The target is a DUF2815 domain-containing protein: MTSNVITPEFRAGFISVFKATSTKNDDGTMSAPKFSVRAAFPPNTDLSALKKEAEAAAQAKWGNNIPKSLRSPFRLNEELDKPVQGIGDDWTIMTFSANEDRRPGIVDATLQDIIDSTQAYSGAWFRCQVRAYAYEAKGNKGVAFGLQNVQKLRDDDPIGGGNMPASKAFEPAGEPSSGKTAGSIFG

The starting design is an 86-residue minibinder: SNMTKKEQLQLSYMKLESMFMKIFDPLQDLDQMEKMLAGVSPEAVAKIQSMKAKLKPMQTDVEKLWTIVFNALKEVRAEEAAEANQ

Modelled complex:
Amino acid sequence: MTSNVITPEFRAGFISVFKATSTKNDDGTMSAPKFSVRAAFPPNTDLSALKKEAEAAAQAKWGNNIPKSLRSPFRLNEELDKPVQGIGDDWTIMTFSANEDRRPGIVDATLQDIIDSTQAYSGAWFRCQVRAYAYEAKGNKGVAFGLQNVQKLRDDDPIGGGNMPASKAFEPAGEPSSGKTAGSIFG
Amino acid sequence: SNMTKKEQLQLSYMKLESMFMKIFDPLQDLDQMEKMLAGVSPEAVAKIQSMKAKLKPMQTDVEKLWTIVFNALKEVRAEEAAEANQ
Repeated sequence: MTSNVITPEFRAGFISVFKATSTKNDDGTMSAPKFSVRAAFPPNTDLSALKKEAEAAAQAKWGNNIPKSLRSPFRLNEELDKPVQGIGDDWTIMTFSANEDRRPGIVDATLQDIIDSTQAYSGAWFRCQVRAYAYEAKGNKGVAFGLQNVQKLRDDDPIGGGNMPASKAFEPAGEPSSGKTAGSIFG
Repeated sequence: SNMTKKEQLQLSYMKLESMFMKIFDPLQDLDQMEKMLAGVSPEAVAKIQSMKAKLKPMQTDVEKLWTIVFNALKEVRAEEAAEANQ
């Protein structure tokens, strides 16, 4: 029996929570349209609560007959076929997803709804409410995490080619700055 | 104008993935209700357990059908690859 769990904070390597998208799986098939988050957890993040839930999901599906080898939802970035650029080799990568008919709730650090989709971008920091489930399909036995809700915690530099949010790209307009601040290529 | 065999299998694959989660979601809700009503209503708990016992085999059947469709899609792709090499 599993429960919803709040993840530690993580940096998003990919996030699509306003539009359900299909992605190409390693075996060449296309996924169902899903809202998804690819979470990158810094080294030494305490993942014990997520591991406990993954174990509970395996127990719920197989009881006393848990397979000797399961496909893990916890992967090191260096182990991925396509590592997340801008993320260290020893960061833990997980994917959380929801069906297209179950859009996750999306709030900011003050628990106000996020409506502007550009606020949820790769490189920003989040935590999620998730729930583990076990599966046995396509010759694989494993555990994955379903996405329930998303909280944006803060901005950071975009990764994976995403654009910086407009609010981070500019200084407030209204009073021109005459200073020679930042941006000199000669020092 | 009609879908190819490959496209039919790909669409079915995507629908089965979605169906798996559509069965998981009520199982999750029933699990939560069972915990909430433990010690409150033995009759409700017994009914919830009966409902879960019906839904779990359906989820397994979706997994099996998903695997059948996946294997058929894999076969079609292998045939296309062989034709492309001729």

The site is made mostly of strands and loops. Binder helix 1 runs from the target stretch N25 to K34, across target Y133 and Y135, toward target N99, R102 and R131. Binder helix 2 lies against target E136 to K138, and also reaches target K61 and the loop around target D27. The structures and effects described here are all computed predictions, with no binding measurements behind them. Residues belong to the binder unless marked as the target's.

There is reason to expect that F20Y/Q28K makes binding weaker than in the starting design. Both positions are in helix 1, where F20 rests against target Y133 and Y135, and Q28 lies along target R131 and hydrogen bonds to it through the backbone. The variant cannot be placed reliably, so its new contacts are unknown. The added hydroxyl may suit the aromatic patch poorly, or the lysine may repel the arginine, but neither change is tested alone. The starting design remains the current lead.

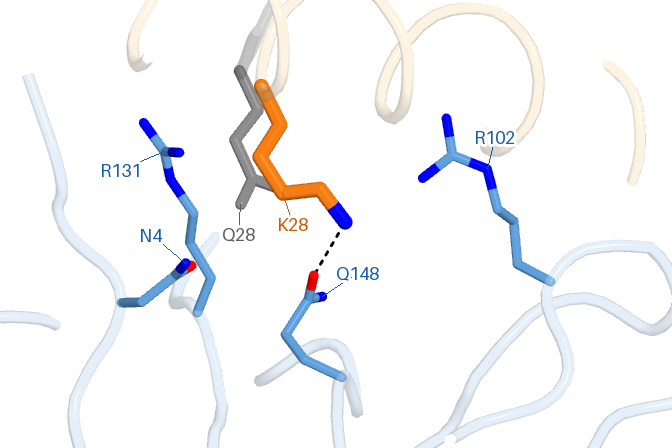
Q28K near target N4, R102, R131 and Q148, with the old side chain in gray, the new one in orange and the target's residues in blue. Dashes in these pictures mark polar contacts in a single prediction; the discussion ignores those that don't recur across predictions.

The short version for F24L: much better predicted binding. In helix 1, F24 touches target R131 and Y133, whereas leucine keeps only the tyrosine contact. Q28 gains a hydrogen bond to the backbone of target A132, and S18 loses its backbone hydrogen bond to target N99. A smaller hydrophobic side chain may let the helix settle more comfortably on the strand, though the contacts alone do not explain so large a gain. This variant becomes the current lead.

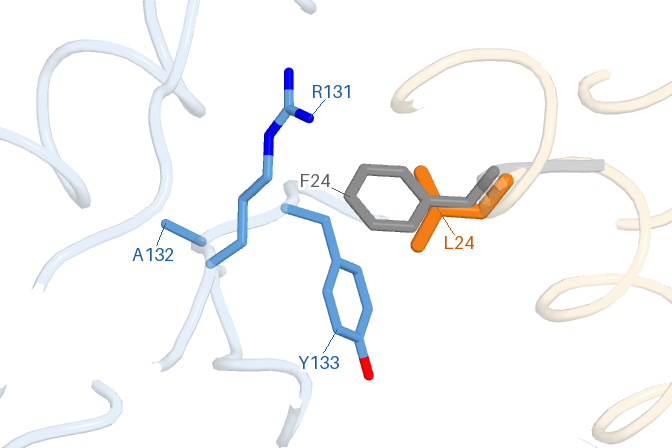
F24L beside target R131, A132 and Y133.

The binder receives Y13R/Q32F, and the predicted outcome is a large decline in binding. Y13, in helix 1, hydrogen bonds to target N25, T29 and K138 while nestling against the latter two. Arginine trades all this for a salt bridge to target D27, and nearby Q10 loses its hold on target M30. Farther along the helix, position 32 only grazes the target as either glutamine or phenylalanine. Losing the tyrosine's network looks like the main cause, although the pairing leaves that unproven. Neither change is kept.

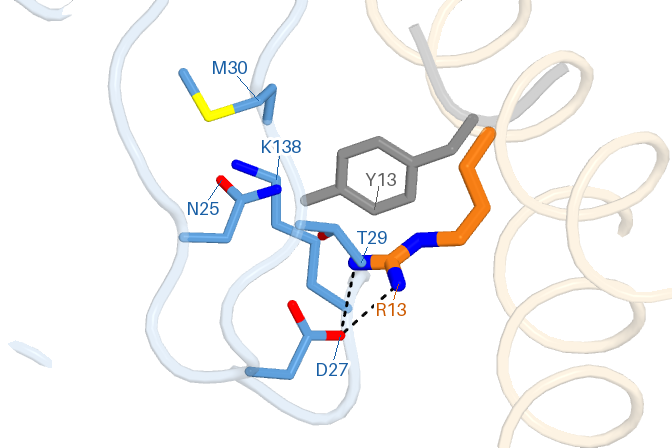
Y13R among target N25, D27, T29, M30 and K138.

Expect E63R to make binding much weaker. From helix 2, E63 forms a salt bridge with target K61, hydrogen bonds to the backbone of target E136, and sits against target E136 and A137. With arginine, no dependable binding arrangement emerges. A positive charge facing the target's lysine is a plausible reason, and the current lead keeps E63.

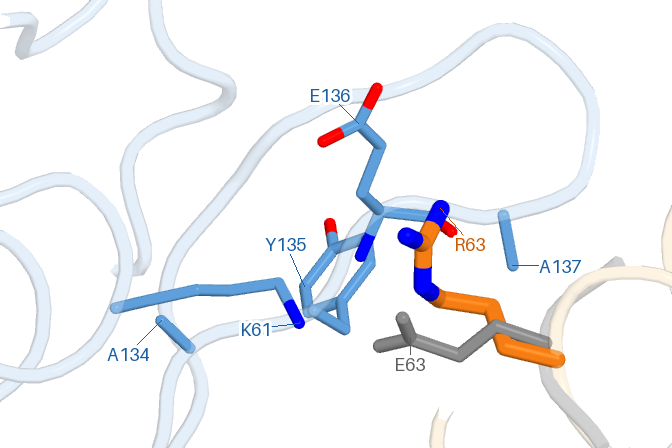
E63R laid onto the earlier design's pose, near target K61 and A134 to A137.

In short, E17V is predicted to bind much worse. E17, in helix 1, pairs with target K34 and hydrogen bonds to the backbone of target A32, lying against both. The model finds no convincing placement for the valine variant. A short, branched, nonpolar side chain can supply neither polar interaction, which probably accounts for the result. The change is dropped.

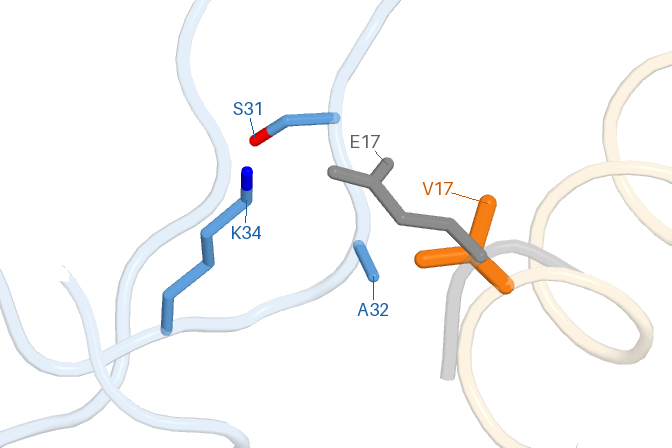
E17V superimposed on the earlier design's pose, with target S31, A32 and K34.

The changes K22S/F70H are made together, and the computed outcome is improved binding. In helix 1, K22 leans on target D101, while serine instead hydrogen bonds to target N99. In helix 2, F70 touches target D27, T29 and K138; histidine stays against that lysine and hydrogen bonds to the aspartate. Both new side chains seem well matched to these polar loops, but their contributions cannot be separated. Both join F24L in the current lead.

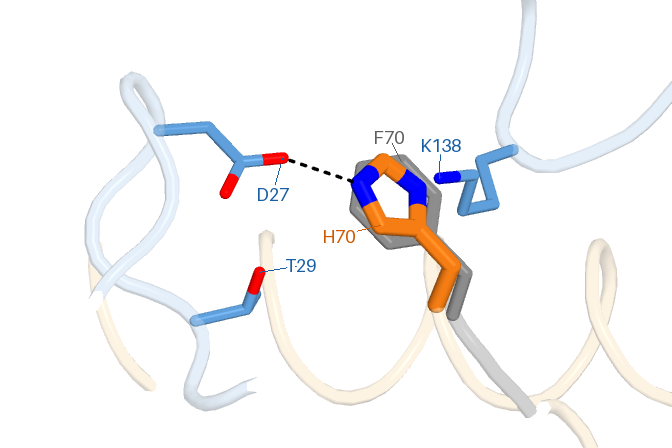
F70H with target D27, T29 and K138.

There is reason to expect far weaker binding from E17S. In the current lead, E17 lies against target S31 and A32, still bonding to the latter's backbone and to target K34. The serine variant has no well-defined position on the target. Serine is polar but short and uncharged, which suggests that hydrogen bonding ability alone is not enough here. E17 stays.

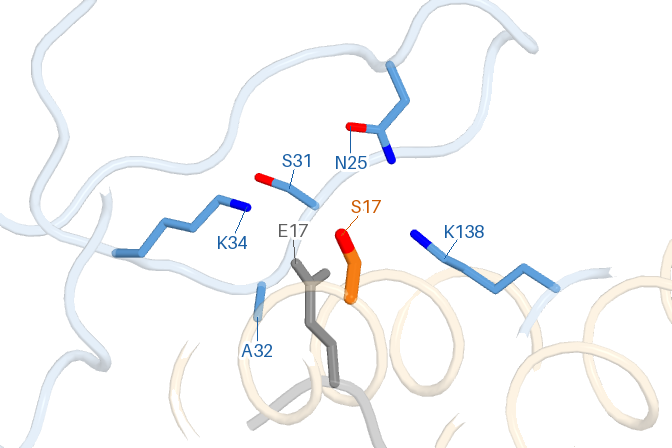
E17S placed on the earlier design's pose, among target N25, S31, A32, K34 and K138.

The short version for E17R: much worse predicted binding. Arginine has plenty of reach, but it brings a positive charge to the spot where glutamate pairs with target K34, and its side chain cannot accept a hydrogen bond. The modelled complex is too uncertain to show new contacts, so charge mismatch is an inference. The current lead is unchanged.

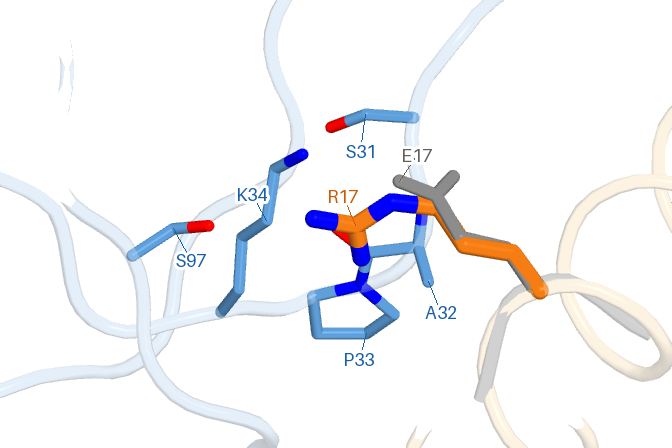
E17R laid onto the earlier design's pose, near target S31 to K34 and S97.

With P26M, the predicted outcome for binding is about the same. This helix 1 position only brushes target R102, before and after. Elsewhere, T67 gains contact with target K138, and Q28 loses its hydrogen bonds to target R131 and A132. Replacing a proline often steadies a helix, but no net benefit shows here, and P26 is retained.

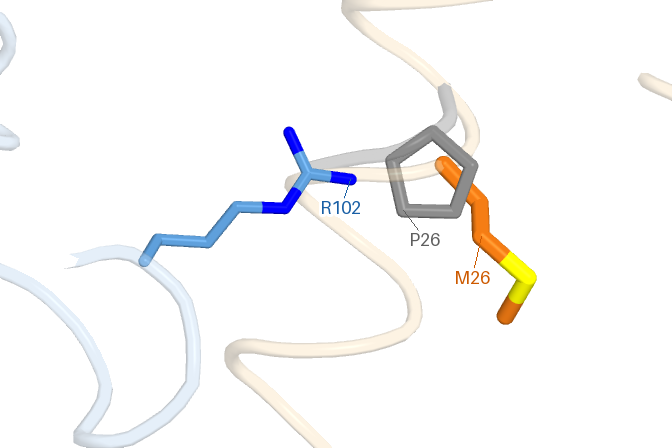
P26M next to target R102.

E17H/D25E is expected to make binding much weaker. Histidine removes the negative charge facing target K34. Farther along helix 1, D25 forms a salt bridge with target R102 while sitting close to the like-charged target D101; glutamate keeps that charge on a longer arm. The variant yields no trustworthy complex. The other position 17 variants make E17H the likelier cause, though D25E may contribute, and neither is carried forward.

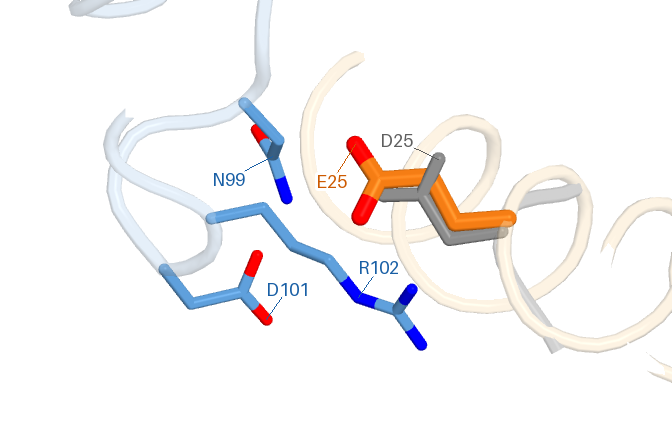
D25E superimposed on the earlier design's pose, with target N99, D101 and R102.

In brief, S18T/D25M is predicted to bind worse. In helix 1, threonine preserves the backbone hydrogen bond from position 18 to target N99. Methionine still rests on target R102 but cannot form the salt bridge, and the bridges from D29 to target R102 and from D31 to target R131 also disappear. Added packing by F20 and T67 apparently does not compensate. The wider loss of charge pairing may be responsible, but it cannot be assigned to either change, and both are set aside.

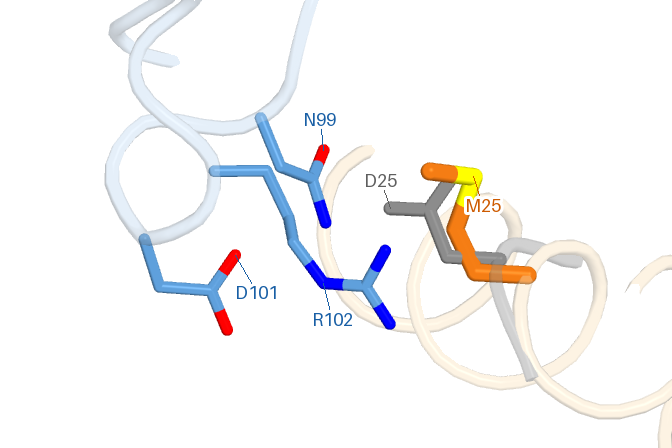
D25M near target N99, D101 and R102.

The change R77K is made in helix 2, and predicted binding stays about level. Arginine hydrogen bonds to the backbone of target D27 and touches target G28, while lysine hydrogen bonds to the backbone of that glycine. Either long, basic side chain seems able to reach this loop. The current lead keeps R77.

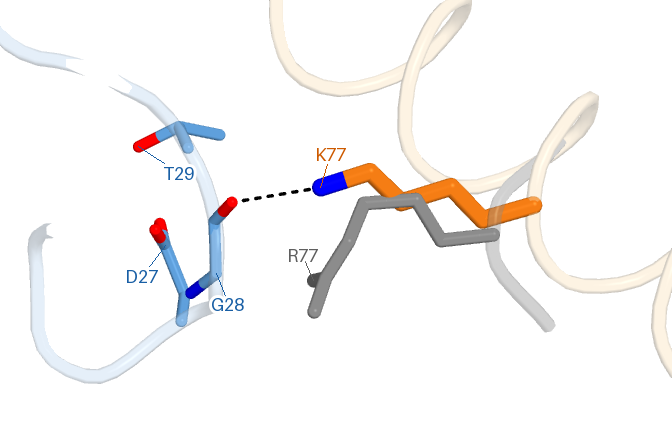
R77K beside target D27, G28 and T29.

There is reason to expect that Q32D makes binding stronger. In helix 1, Q32 hardly reaches target N4 and R131, whereas aspartate forms a salt bridge with that arginine. D31 gives up its own bridge to the same residue, Q28 loses its hydrogen bonds to target R131 and A132, and T67 gains contact with target K138. Position 32 may simply be a better place from which to present a short acid to the arginine. Q32D is added to the current lead.

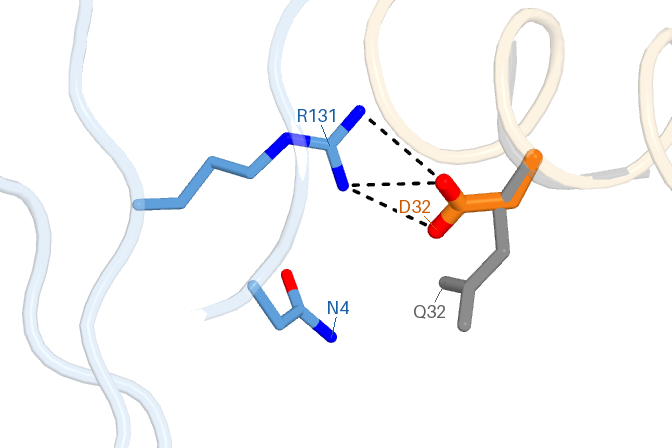
Q32D with target N4 and R131.

The short version for D25G: no real change in predicted binding. In the current lead, D25 touches target R102 without a salt bridge and remains close to target D101. Glycine gives up most of that contact but also removes the like-charge pairing, so the effects may cancel. This suggests that the S18T/D25M result involves more than losing the aspartate, although the background differs. D25 is kept.

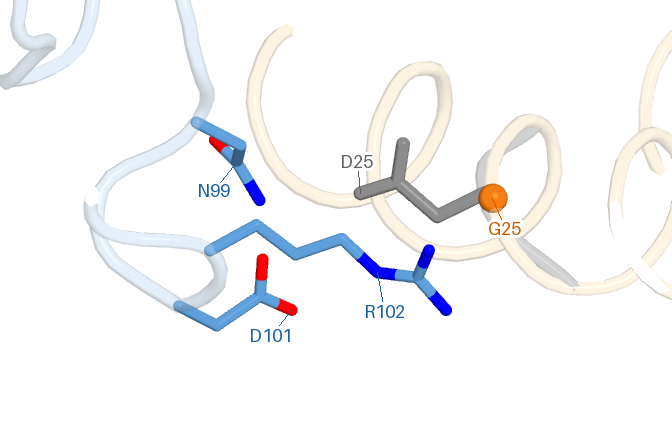
D25G near target N99, D101 and R102.

The binder is given Q10E/D32E, both in helix 1, and the modelled outcome is a decline in binding. Q10 lies against target M30 and hydrogen bonds to its backbone, while E10 makes no lasting contact. E32 keeps the salt bridge to target R131 and adds a hydrogen bond to target N4, and Q28 and D31 regain bonds to that arginine. However, Y13 loses its hydrogen bond to target N25, M14 its contact with target A32, and S18 its bond to target N99. The losses cluster toward position 10, hinting that its amide matters, though Q10E is not isolated. Neither change is adopted.

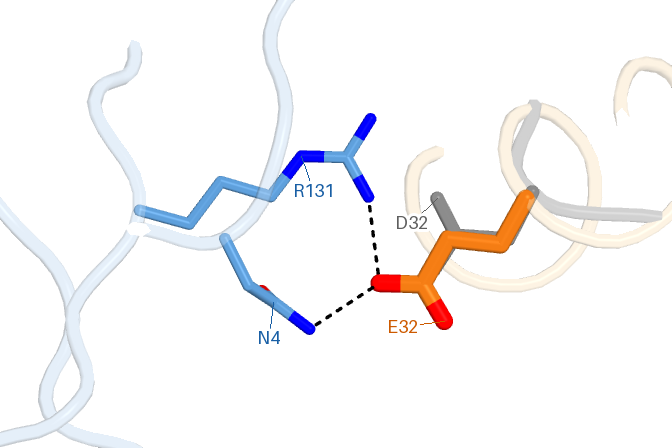
D32E beside target N4 and R131.

Expect E63Q to make binding much weaker. Glutamine keeps the hydrogen bond from helix 2 to the backbone of target E136, but loses the salt bridge to target K61 and the packing against target E136 and A137. Since the two side chains are nearly the same size, this points to the negative charge as the important feature, in agreement with E63R. E63 stays.

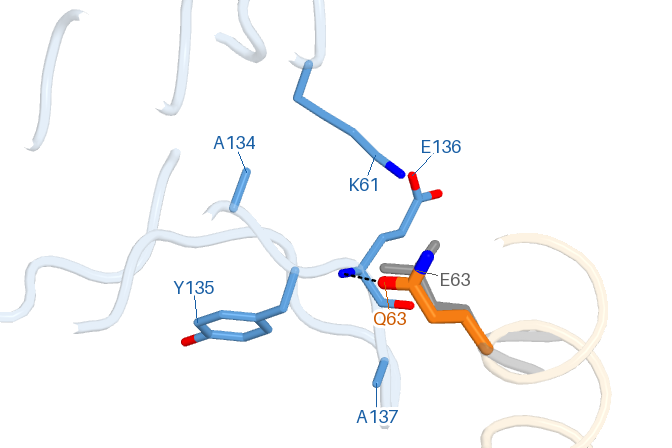
E63Q near target K61 and A134 to A137.

The best design overall carries K22S/F24L/Q32D/F70H and is predicted to bind far better than the start, with a confidently modelled interface: SNMTKKEQLQLSYMKLESMFMSILDPLQDLDDMEKMLAGVSPEAVAKIQSMKAKLKPMQTDVEKLWTIVHNALKEVRAEEAAEANQ

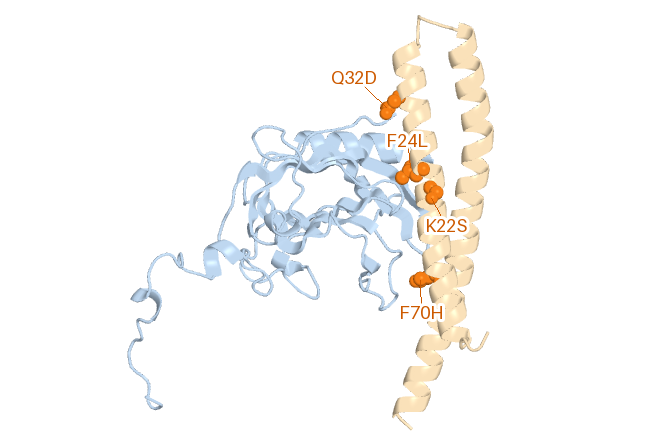
The whole final complex, with the target in pale blue, the binder in pale orange and the side chains that differ from the start as orange spheres.

For this target, the predictions favor glutamates at binder positions 17 and 63, each pairing with a target lysine (K34 and K61, respectively) while hydrogen bonding to nearby backbone. They also favor a hydrophobic patch of F20, M21 and L24 over target Y133 and Y135, with leucine much preferred to phenylalanine at 24, and an aspartate at 32 facing target R131. On the evidence of paired changes only, the target's loops are best met by side chains that can hydrogen bond: Q10 at target M30, Y13 at target N25 and T29, S22 at target N99, and H70 at target D27.

Positions 25, 26 and 77 look more forgiving, at least toward glycine, methionine and lysine respectively. What the predictions argue against most clearly is neutralizing or reversing the charge at 17 or 63. With less certainty, they also discourage replacing Y13 with arginine, making position 10 acidic, or combining a tyrosine at 20 with a lysine beside target R131.